The target is a cyclic nucleotide-binding domain-containing protein from Betaproteobacteria.

Target sequence: MSDDLDFSKPAGSPKPAAPAAAPQAPIYVPAIAKAFFESAGKEEQVAAGAVFFSENQKGGLFKKDKMYFLAEGQVGLFMQSKPIGTIKAGQIFGEMAAITESPRSATAAAQTPCKVISLDDKGFNAALQKKPEFALMMLGMLIQRLRGMMAKLSGVPSAGDVKESPRVFDKTLLASLTKGLGDQAQQRYDKGKVIMVAGQTGALMYVVLEGKVAISIRGAVVQYVGPGAVFGEMALIDQSPRAANAAAEADTILLGINRQVFLNLIKSDPTFGASLLTAVAERVRNTAAGVK

Starting minibinder sequence: SEDEKLEKEVERLLRLLRAGKEMSIQEIIKAFNVGIEMVKRGVSEKRLKEFLREWSKYLKSQGSTQDEVDKLFKENGMQNQ

The predicted pose of the binder on its target:
Amino acid sequence: MSDDLDFSKPAGSPKPAAPAAAPQAPIYVPAIAKAFFESAGKEEQVAAGAVFFSENQKGGLFKKDKMYFLAEGQVGLFMQSKPIGTIKAGQIFGEMAAITESPRSATAAAQTPCKVISLDDKGFNAALQKKPEFALMMLGMLIQRLRGMMAKLSGVPSAGDVKESPRVFDKTLLASLTKGLGDQAQQRYDKGKVIMVAGQTGALMYVVLEGKVAISIRGAVVQYVGPGAVFGEMALIDQSPRAANAAAEADTILLGINRQVFLNLIKSDPTFGASLLTAVAERVRNTAAGVK
Amino acid sequence: SEDEKLEKEVERLLRLLRAGKEMSIQEIIKAFNVGIEMVKRGVSEKRLKEFLREWSKYLKSQGSTQDEVDKLFKENGMQNQ
Repeated sequence: MSDDLDFSKPAGSPKPAAPAAAPQAPIYVPAIAKAFFESAGKEEQVAAGAVFFSENQKGGLFKKDKMYFLAEGQVGLFMQSKPIGTIKAGQIFGEMAAITESPRSATAAAQTPCKVISLDDKGFNAALQKKPEFALMMLGMLIQRLRGMMAKLSGVPSAGDVKESPRVFDKTLLASLTKGLGDQAQQRYDKGKVIMVAGQTGALMYVVLEGKVAISIRGAVVQYVGPGAVFGEMALIDQSPRAANAAAEADTILLGINRQVFLNLIKSDPTFGASLLTAVAERVRNTAAGVK
Repeated sequence: SEDEKLEKEVERLLRLLRAGKEMSIQEIIKAFNVGIEMVKRGVSEKRLKEFLREWSKYLKSQGSTQDEVDKLFKENGMQNQ
């Protein structure tokens, strides 16, 4: 549990300069991944040369995308038959395509005999319920990658259309949360109003109740956020300054969610955790396409 | 013998690497395993360097940079210090 974002304290008190604790980098912890995969996964022995999945393979009607934890051995990654990397014991692979339901970006094949733990869609959701700390670890890693890519964006419009964020809150969960947090957690923004500014400290993530929000980096809109989708989560998760600007694209009503409420949602609702992982992972993929 | 089997595979893979034609993923995996085995058995440093040199040339012909090749060899235990 983290109480680093305390909304009960008034702003504006002068503070002496205290030494800042070193920032906690998002850290992949193999033990967290292993426990996650063991909680609902299937152990498999795989011979050298066997293919786990192929480049451009899509989740099909007959096979679900799996993700893997490598317990023993080595796995090679290939693009167009060129080796591009190696997965070592203790690492996971295949997670991005499974989370985003996108085509595999590389071929994964056993370089040595391997022992893996695999998770399908049902196992992933079951494991999130049992081991929600995996979701927090993955979100932190994805957000670290996203911040790095956002820093490289030039502001030149990409060739593709700006995408809308997927819904994270189903209607029932959102209605319940809105009622529980009350009117004080809601805020209206007229079209054109600024909601958050890159570089500023932020204590809340937001869910759009009505309207539409444009997320921009250096003047270029990179994402739209509509009802049931979220923004501002990056600063809440990694406790760093806002990574982007946000402004109301239409008359908008937002629900503000503090860190305590966020952590409780992650722990209590694996559907929320899974949906947020998907939304952040898709933002990573879409932003990578824009960096070129 | 085991040493003779390894040397036959080294010869075969060197022919494929020198030919410069695109190798299948299975042949690339075999080349990694042969390289690892050469290191484990302590095959002469001259023979290992020859194998890694031809492997590096192949990878660069397929678009890899020298830095990418060095990282890949290090990740697989084939780079001498």

Every structure and every change in binding described here comes from a computer prediction, with nothing measured at the bench.

We begin with a trial that combines L59M, L72N, E75N and N76Y, and the variant is predicted to bind far worse than the starting design. Originally, binder Leu59 and Leu72 rest against target Pro83, while binder Glu75 and Asn76 hydrogen-bond to target Thr86. The variant has no reliable placement, so we cannot read its contacts. Disturbing a nonpolar patch and its polar neighbours together may be too much. The starting design remains the parent sequence, the running best on which each trial builds.

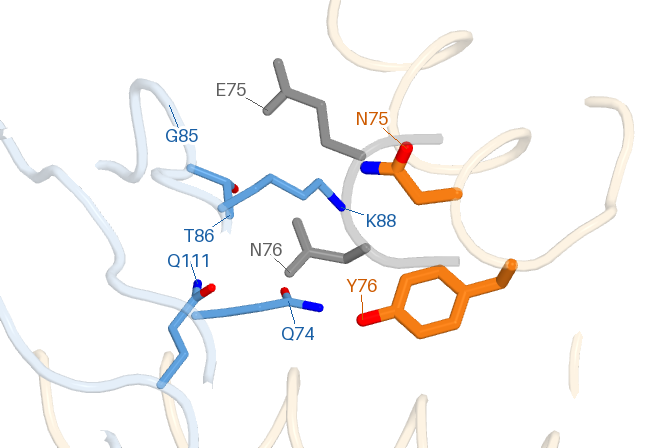
E75N and N76Y, overlaid on the earlier pose near target Gln74, Thr86 and Gln111, with old side chains gray, new ones orange and target residues blue. The close-ups each come from a single predicted structure, whose polar contacts are dashed; the text goes by what most predictions agree on, which may be fewer bonds.

The second trial pairs L59M with E75P, and it too is predicted to bind much worse, so we drop it. Binder Glu75 sits in the fourth helix, hydrogen-bonding to target Thr86 and, through its backbone, to target Lys88. Proline lacks both a polar side chain and a backbone amide hydrogen, and it tends to break helices. That is a plausible cause, though no dependable pose emerges and L59M may contribute.

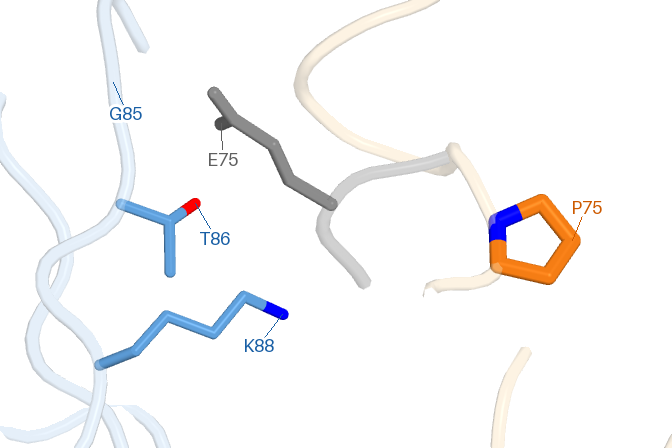
E75P, overlaid on the earlier pose beside target Gly85, Thr86 and Lys88.

Next comes E22K alone, which is predicted to bind better. Binder Glu22, in a loop, only grazes target Gln80 and Ser81, whereas the new lysine hydrogen-bonds to the backbone of Gln80. Lysine can donate to a backbone carbonyl, which a charged glutamate cannot, and this probably explains the gain. E22K enters the parent sequence.

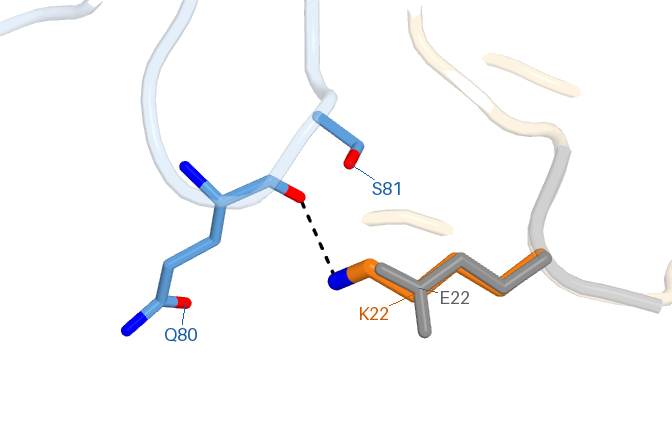
E22K with target Gln80 and Ser81.

With W55F and E75D, the fourth trial is predicted to bind better than that new parent. Binder position 55, in the third helix, has no lasting target contact with either ring. The shorter Asp75 keeps the backbone hydrogen bond to target Lys88 but gives up the glutamate's contacts with target Thr86. These contacts do not explain the improvement, and we cannot divide the credit. Both substitutions are carried forward.

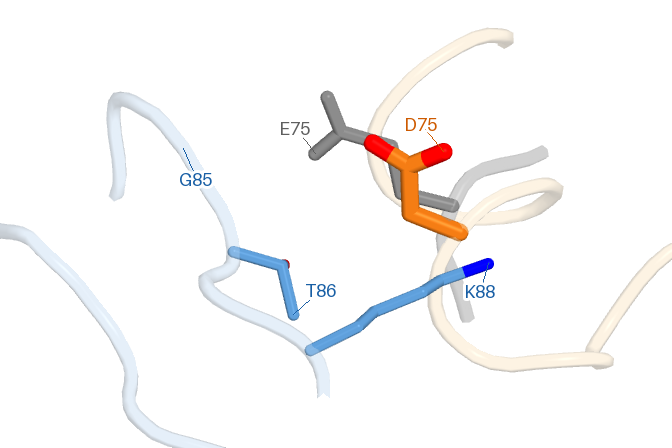
E75D with target Gly85, Thr86 and Lys88.

Now take I28A, F32R, L59R and L72G together: the predicted binding is far worse. In the parent sequence, all of these binder positions press against target Pro83, and Ile28 also meets target Phe78. Alanine and glycine remove nonpolar surface, while the arginines bring charge into a greasy patch. The variant finds no convincing pose, likely because that patch is dismantled, and we set it aside.

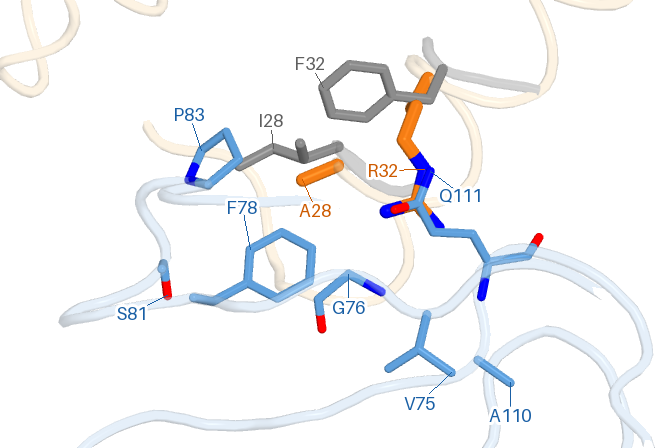
F32R and I28A, overlaid on the earlier pose around target Phe78, Pro83 and Gln111.

The sixth trial makes I36A, K74E, N76K and Q79Y, and the result is predicted to bind better. Binder Asn76 hydrogen-bonds to target Gln74, Thr86 and Gln111; its replacement, lysine, keeps the bond to Thr86 and lies against Gln111. Binder positions 36 and 74 lose only glancing contacts, and position 79 has no steady contact before or after.

Nearby, binder Ile29 gains a backbone hydrogen bond to target Gln111. Binder Asp75 shifts its backbone bond from target Lys88 to target Gln74 and settles against Thr86. This suggests a better-seated polar edge, although no substitution is tested alone. All four join the parent sequence.

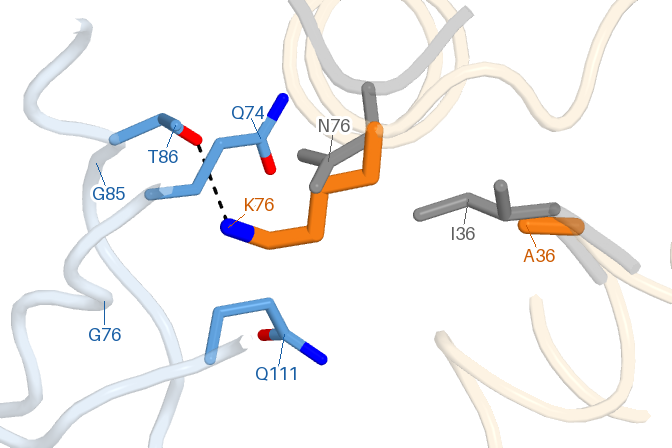
N76K and I36A with target Gln74, Thr86 and Gln111.

For I25L with I29P, the prediction is much worse binding. Binder Ile25 and Ile29 lie one turn apart on the second helix, both against target Phe78, with Ile25 also reaching target Ser81 and Thr107. Leucine changes the branching, and proline could kink the helix and disrupt the backbone bond to target Gln111. Without a trustworthy pose this remains inference, and neither is kept.

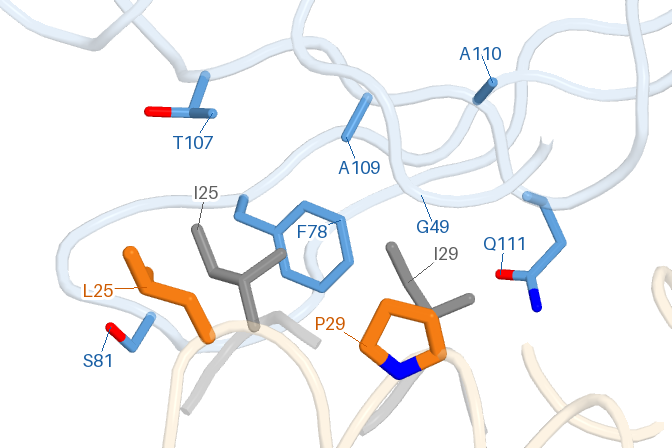
I25L and I29P, overlaid on the earlier pose near target Phe78, Thr107 and Gln111.

The eighth trial, F32M by itself, is predicted to bind far worse. Binder Phe32 lies against target Pro83, but methionine contacts target Phe78 instead. Elsewhere, binder Ile29 and Asp75 lose their backbone hydrogen bonds, and binder Leu72 leaves target Gly85. Aromatic rings pack well on proline, and this one may hold the surrounding interface in register, so being hydrophobic seems insufficient here. Phe32 stays.

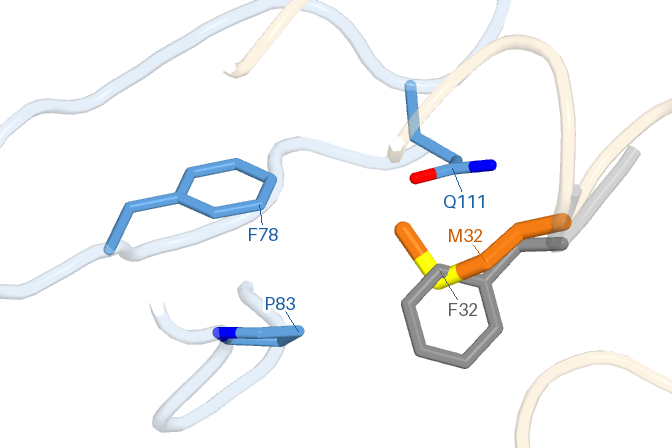
F32M with target Phe78, Pro83 and Gln111.

Combining I29V, L59M, Q62K and S64A gives a variant predicted to bind much worse, and it is discarded. Valine shortens the binder side chain that meets target Phe78 and Gln111, and methionine alters a contact with target Pro83. Binder Gln62 rests on target Lys82, which Ser64 just brushes, so lysine at 62 could bring like charges together. With no credible pose, we cannot separate these possibilities.

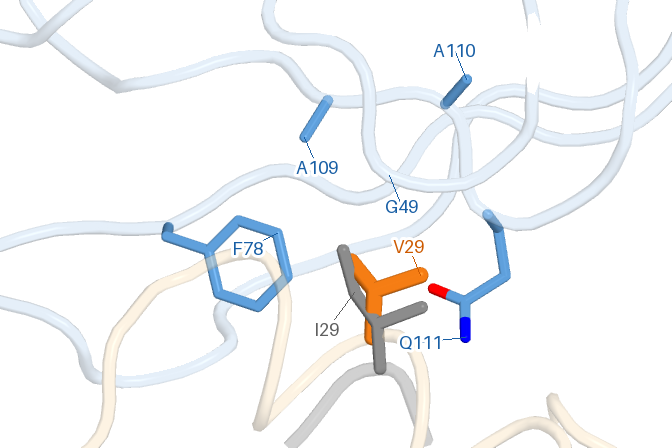
I29V with target Phe78, Ala109, Ala110 and Gln111.

In the tenth trial we have I28S and F32A, predicted to bind far worse than the parent sequence. Binder Ile28 spans target Phe78 and Pro83, and Phe32 covers Pro83 from the next helical turn. Serine and alanine are probably too small to fill that space. No well-defined complex is predicted, and the parent sequence stands.

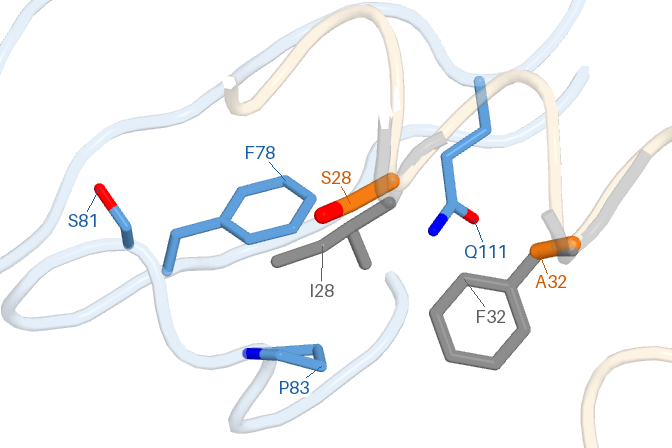
I28S and F32A with target Phe78, Ser81, Pro83 and Gln111.

The set I25P, Q26H, L59M and D75E is also predicted to bind much worse. Proline replaces the helical isoleucine against target Phe78, and histidine replaces the glutamine that hydrogen-bonds to the backbone of target Gly49. Glutamate lengthens binder Asp75, which in the parent sequence forms a salt bridge with target Lys88. Any of these, or L59M, could matter, since the variant's position is unresolved. None is retained.

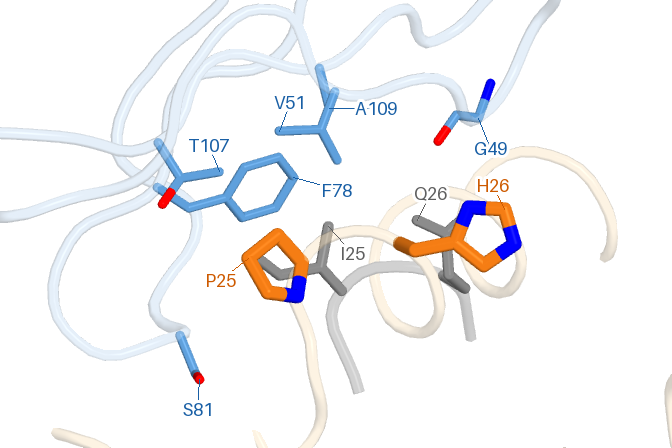
I25P and Q26H with target Gly49, Phe78 and Thr107.

What about K22Q, I28K, F32W and Q62E? This variant is predicted to bind far worse and is left behind. It replaces the binder residues that bond to target Gln80 and lean on target Lys82. It also puts a charge against target Phe78 and a larger ring against target Pro83. Burying lysine and crowding the proline are likely costs, but there is no reliable pose to confirm either.

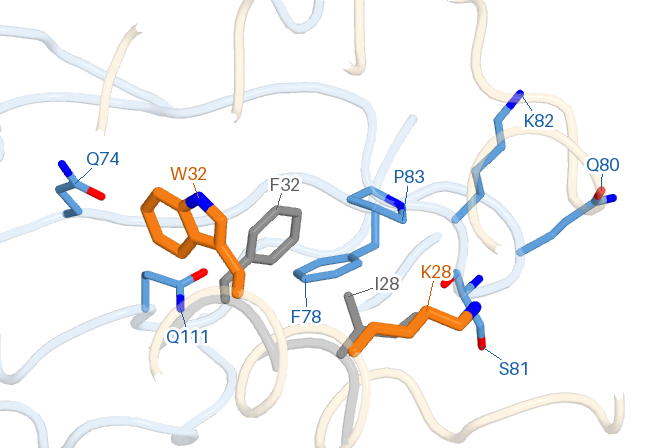
I28K and F32W, overlaid on the earlier pose near target Phe78, Lys82 and Pro83.

The thirteenth trial is V34I, and it is predicted to bind about the same. Binder position 34 is on the second helix, but neither valine nor isoleucine makes lasting contact with the target. The extra carbon apparently adds nothing to the interface, and the parent sequence keeps valine.

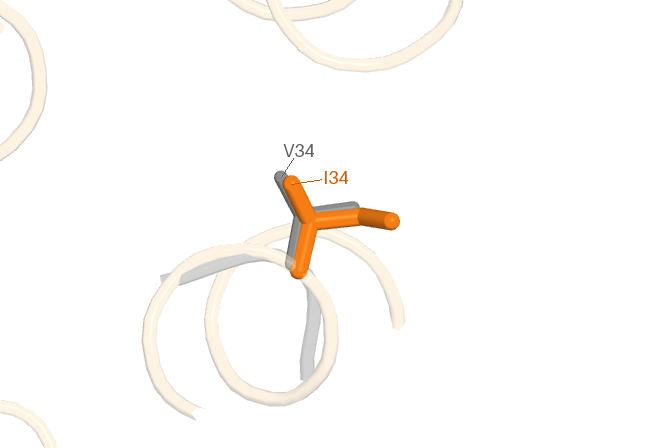
V34I, with no target residue near enough to draw.

With K22V, L59M, Q62K and L72I, the design is predicted to bind much worse. Binder Val22 cannot make the lysine's hydrogen bond to target Gln80. Binder Met59 still meets target Pro83, and Lys62 still meets target Lys82, now pairing like charges. Binder Ile72 keeps Pro83 but trades target Gly85 for Ile84, while Phe32 picks up target Gln111. Packing largely survives, so the lost bond and charge repulsion are reasonable suspects. We keep none of these substitutions.

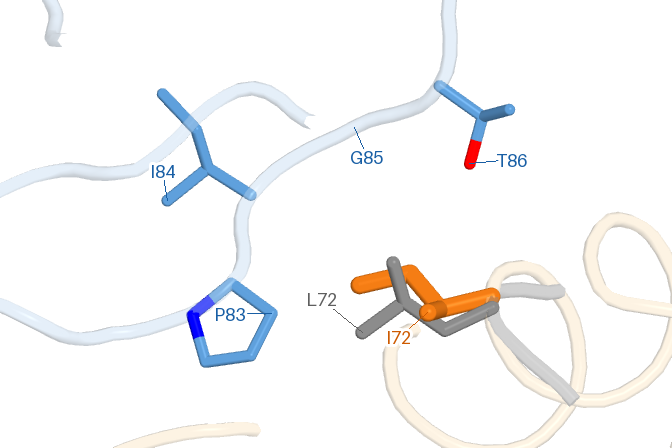
L72I with target Pro83, Ile84, Gly85 and Thr86.

The fifteenth trial brings Q26L, L72M, D75E and K76N, for which binding is predicted to be far worse. Binder Leu26 loses the hydrogen bond to target Gly49, and Met72 loses contact with target Gly85. Binder Glu75 still touches target Lys88, but without the salt bridge, and Asn76 bonds to target Gln74 and Gln111 instead of Thr86. Binder Ile29 and Asn33 each lose a bond to Gln111. A new backbone bond from binder Gly63 to target Lys82 apparently cannot compensate, and the parent sequence is unchanged.

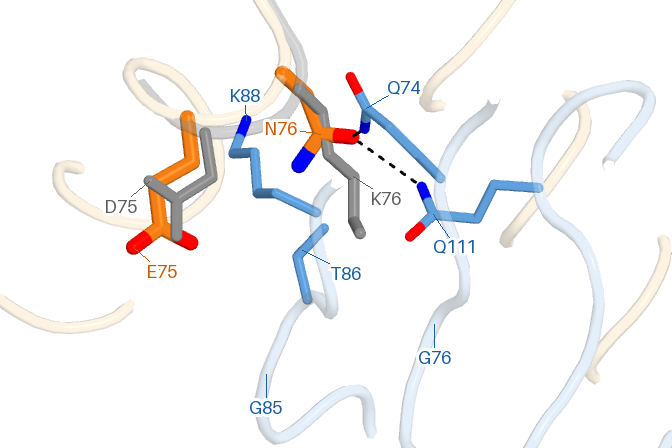
K76N and D75E with target Gln74, Thr86, Lys88 and Gln111.

The best design overall is therefore the one from the sixth trial, carrying E22K, I36A, W55F, K74E, E75D, N76K and Q79Y. It is predicted to bind far better than the starting design, with a confidently modelled interface.

Final sequence: SEDEKLEKEVERLLRLLRAGKKMSIQEIIKAFNVGAEMVKRGVSEKRLKEFLREFSKYLKSQGSTQDEVDKLFEDKGMYNQ

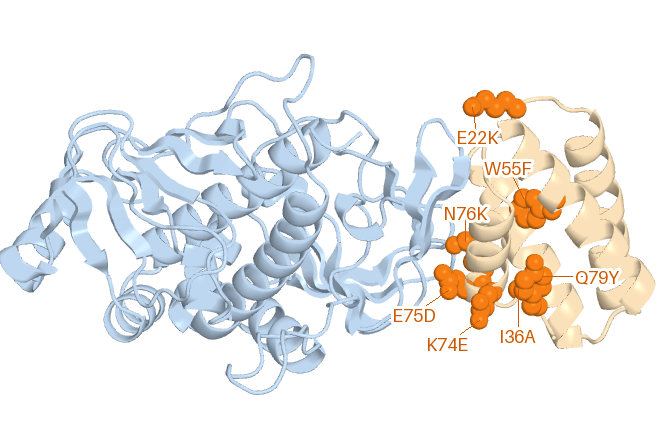
The whole final complex, with the target pale blue, the binder pale orange and side chains that differ from the start as orange spheres.

So what does this target want? The predictions favor a nonpolar core over target Phe78 and Pro83, made of binder Ile25, Ile28, Ile29, Phe32, Leu59 and Leu72. The evidence is clearest for phenylalanine at 32, since the others change only in groups.

Around that core, they favor polar side chains of suitable reach. Binder Lys22 and Gln26 bond to the target backbone at Gln80 and Gly49, binder Asn33 bonds to target Gln111, and binder Gln62 offers a neutral partner to target Lys82. On the fourth helix, binder Asp75 pairs with target Lys88, and binder Lys76 bonds to target Thr86.

The predictions argue against shrinking or charging the core, putting proline in the contacting helices, and replacing the edge's hydrogen-bond donors with nonpolar residues. Even conservative swaps at the interface deserve caution, as they recur among the variants predicted to bind far worse.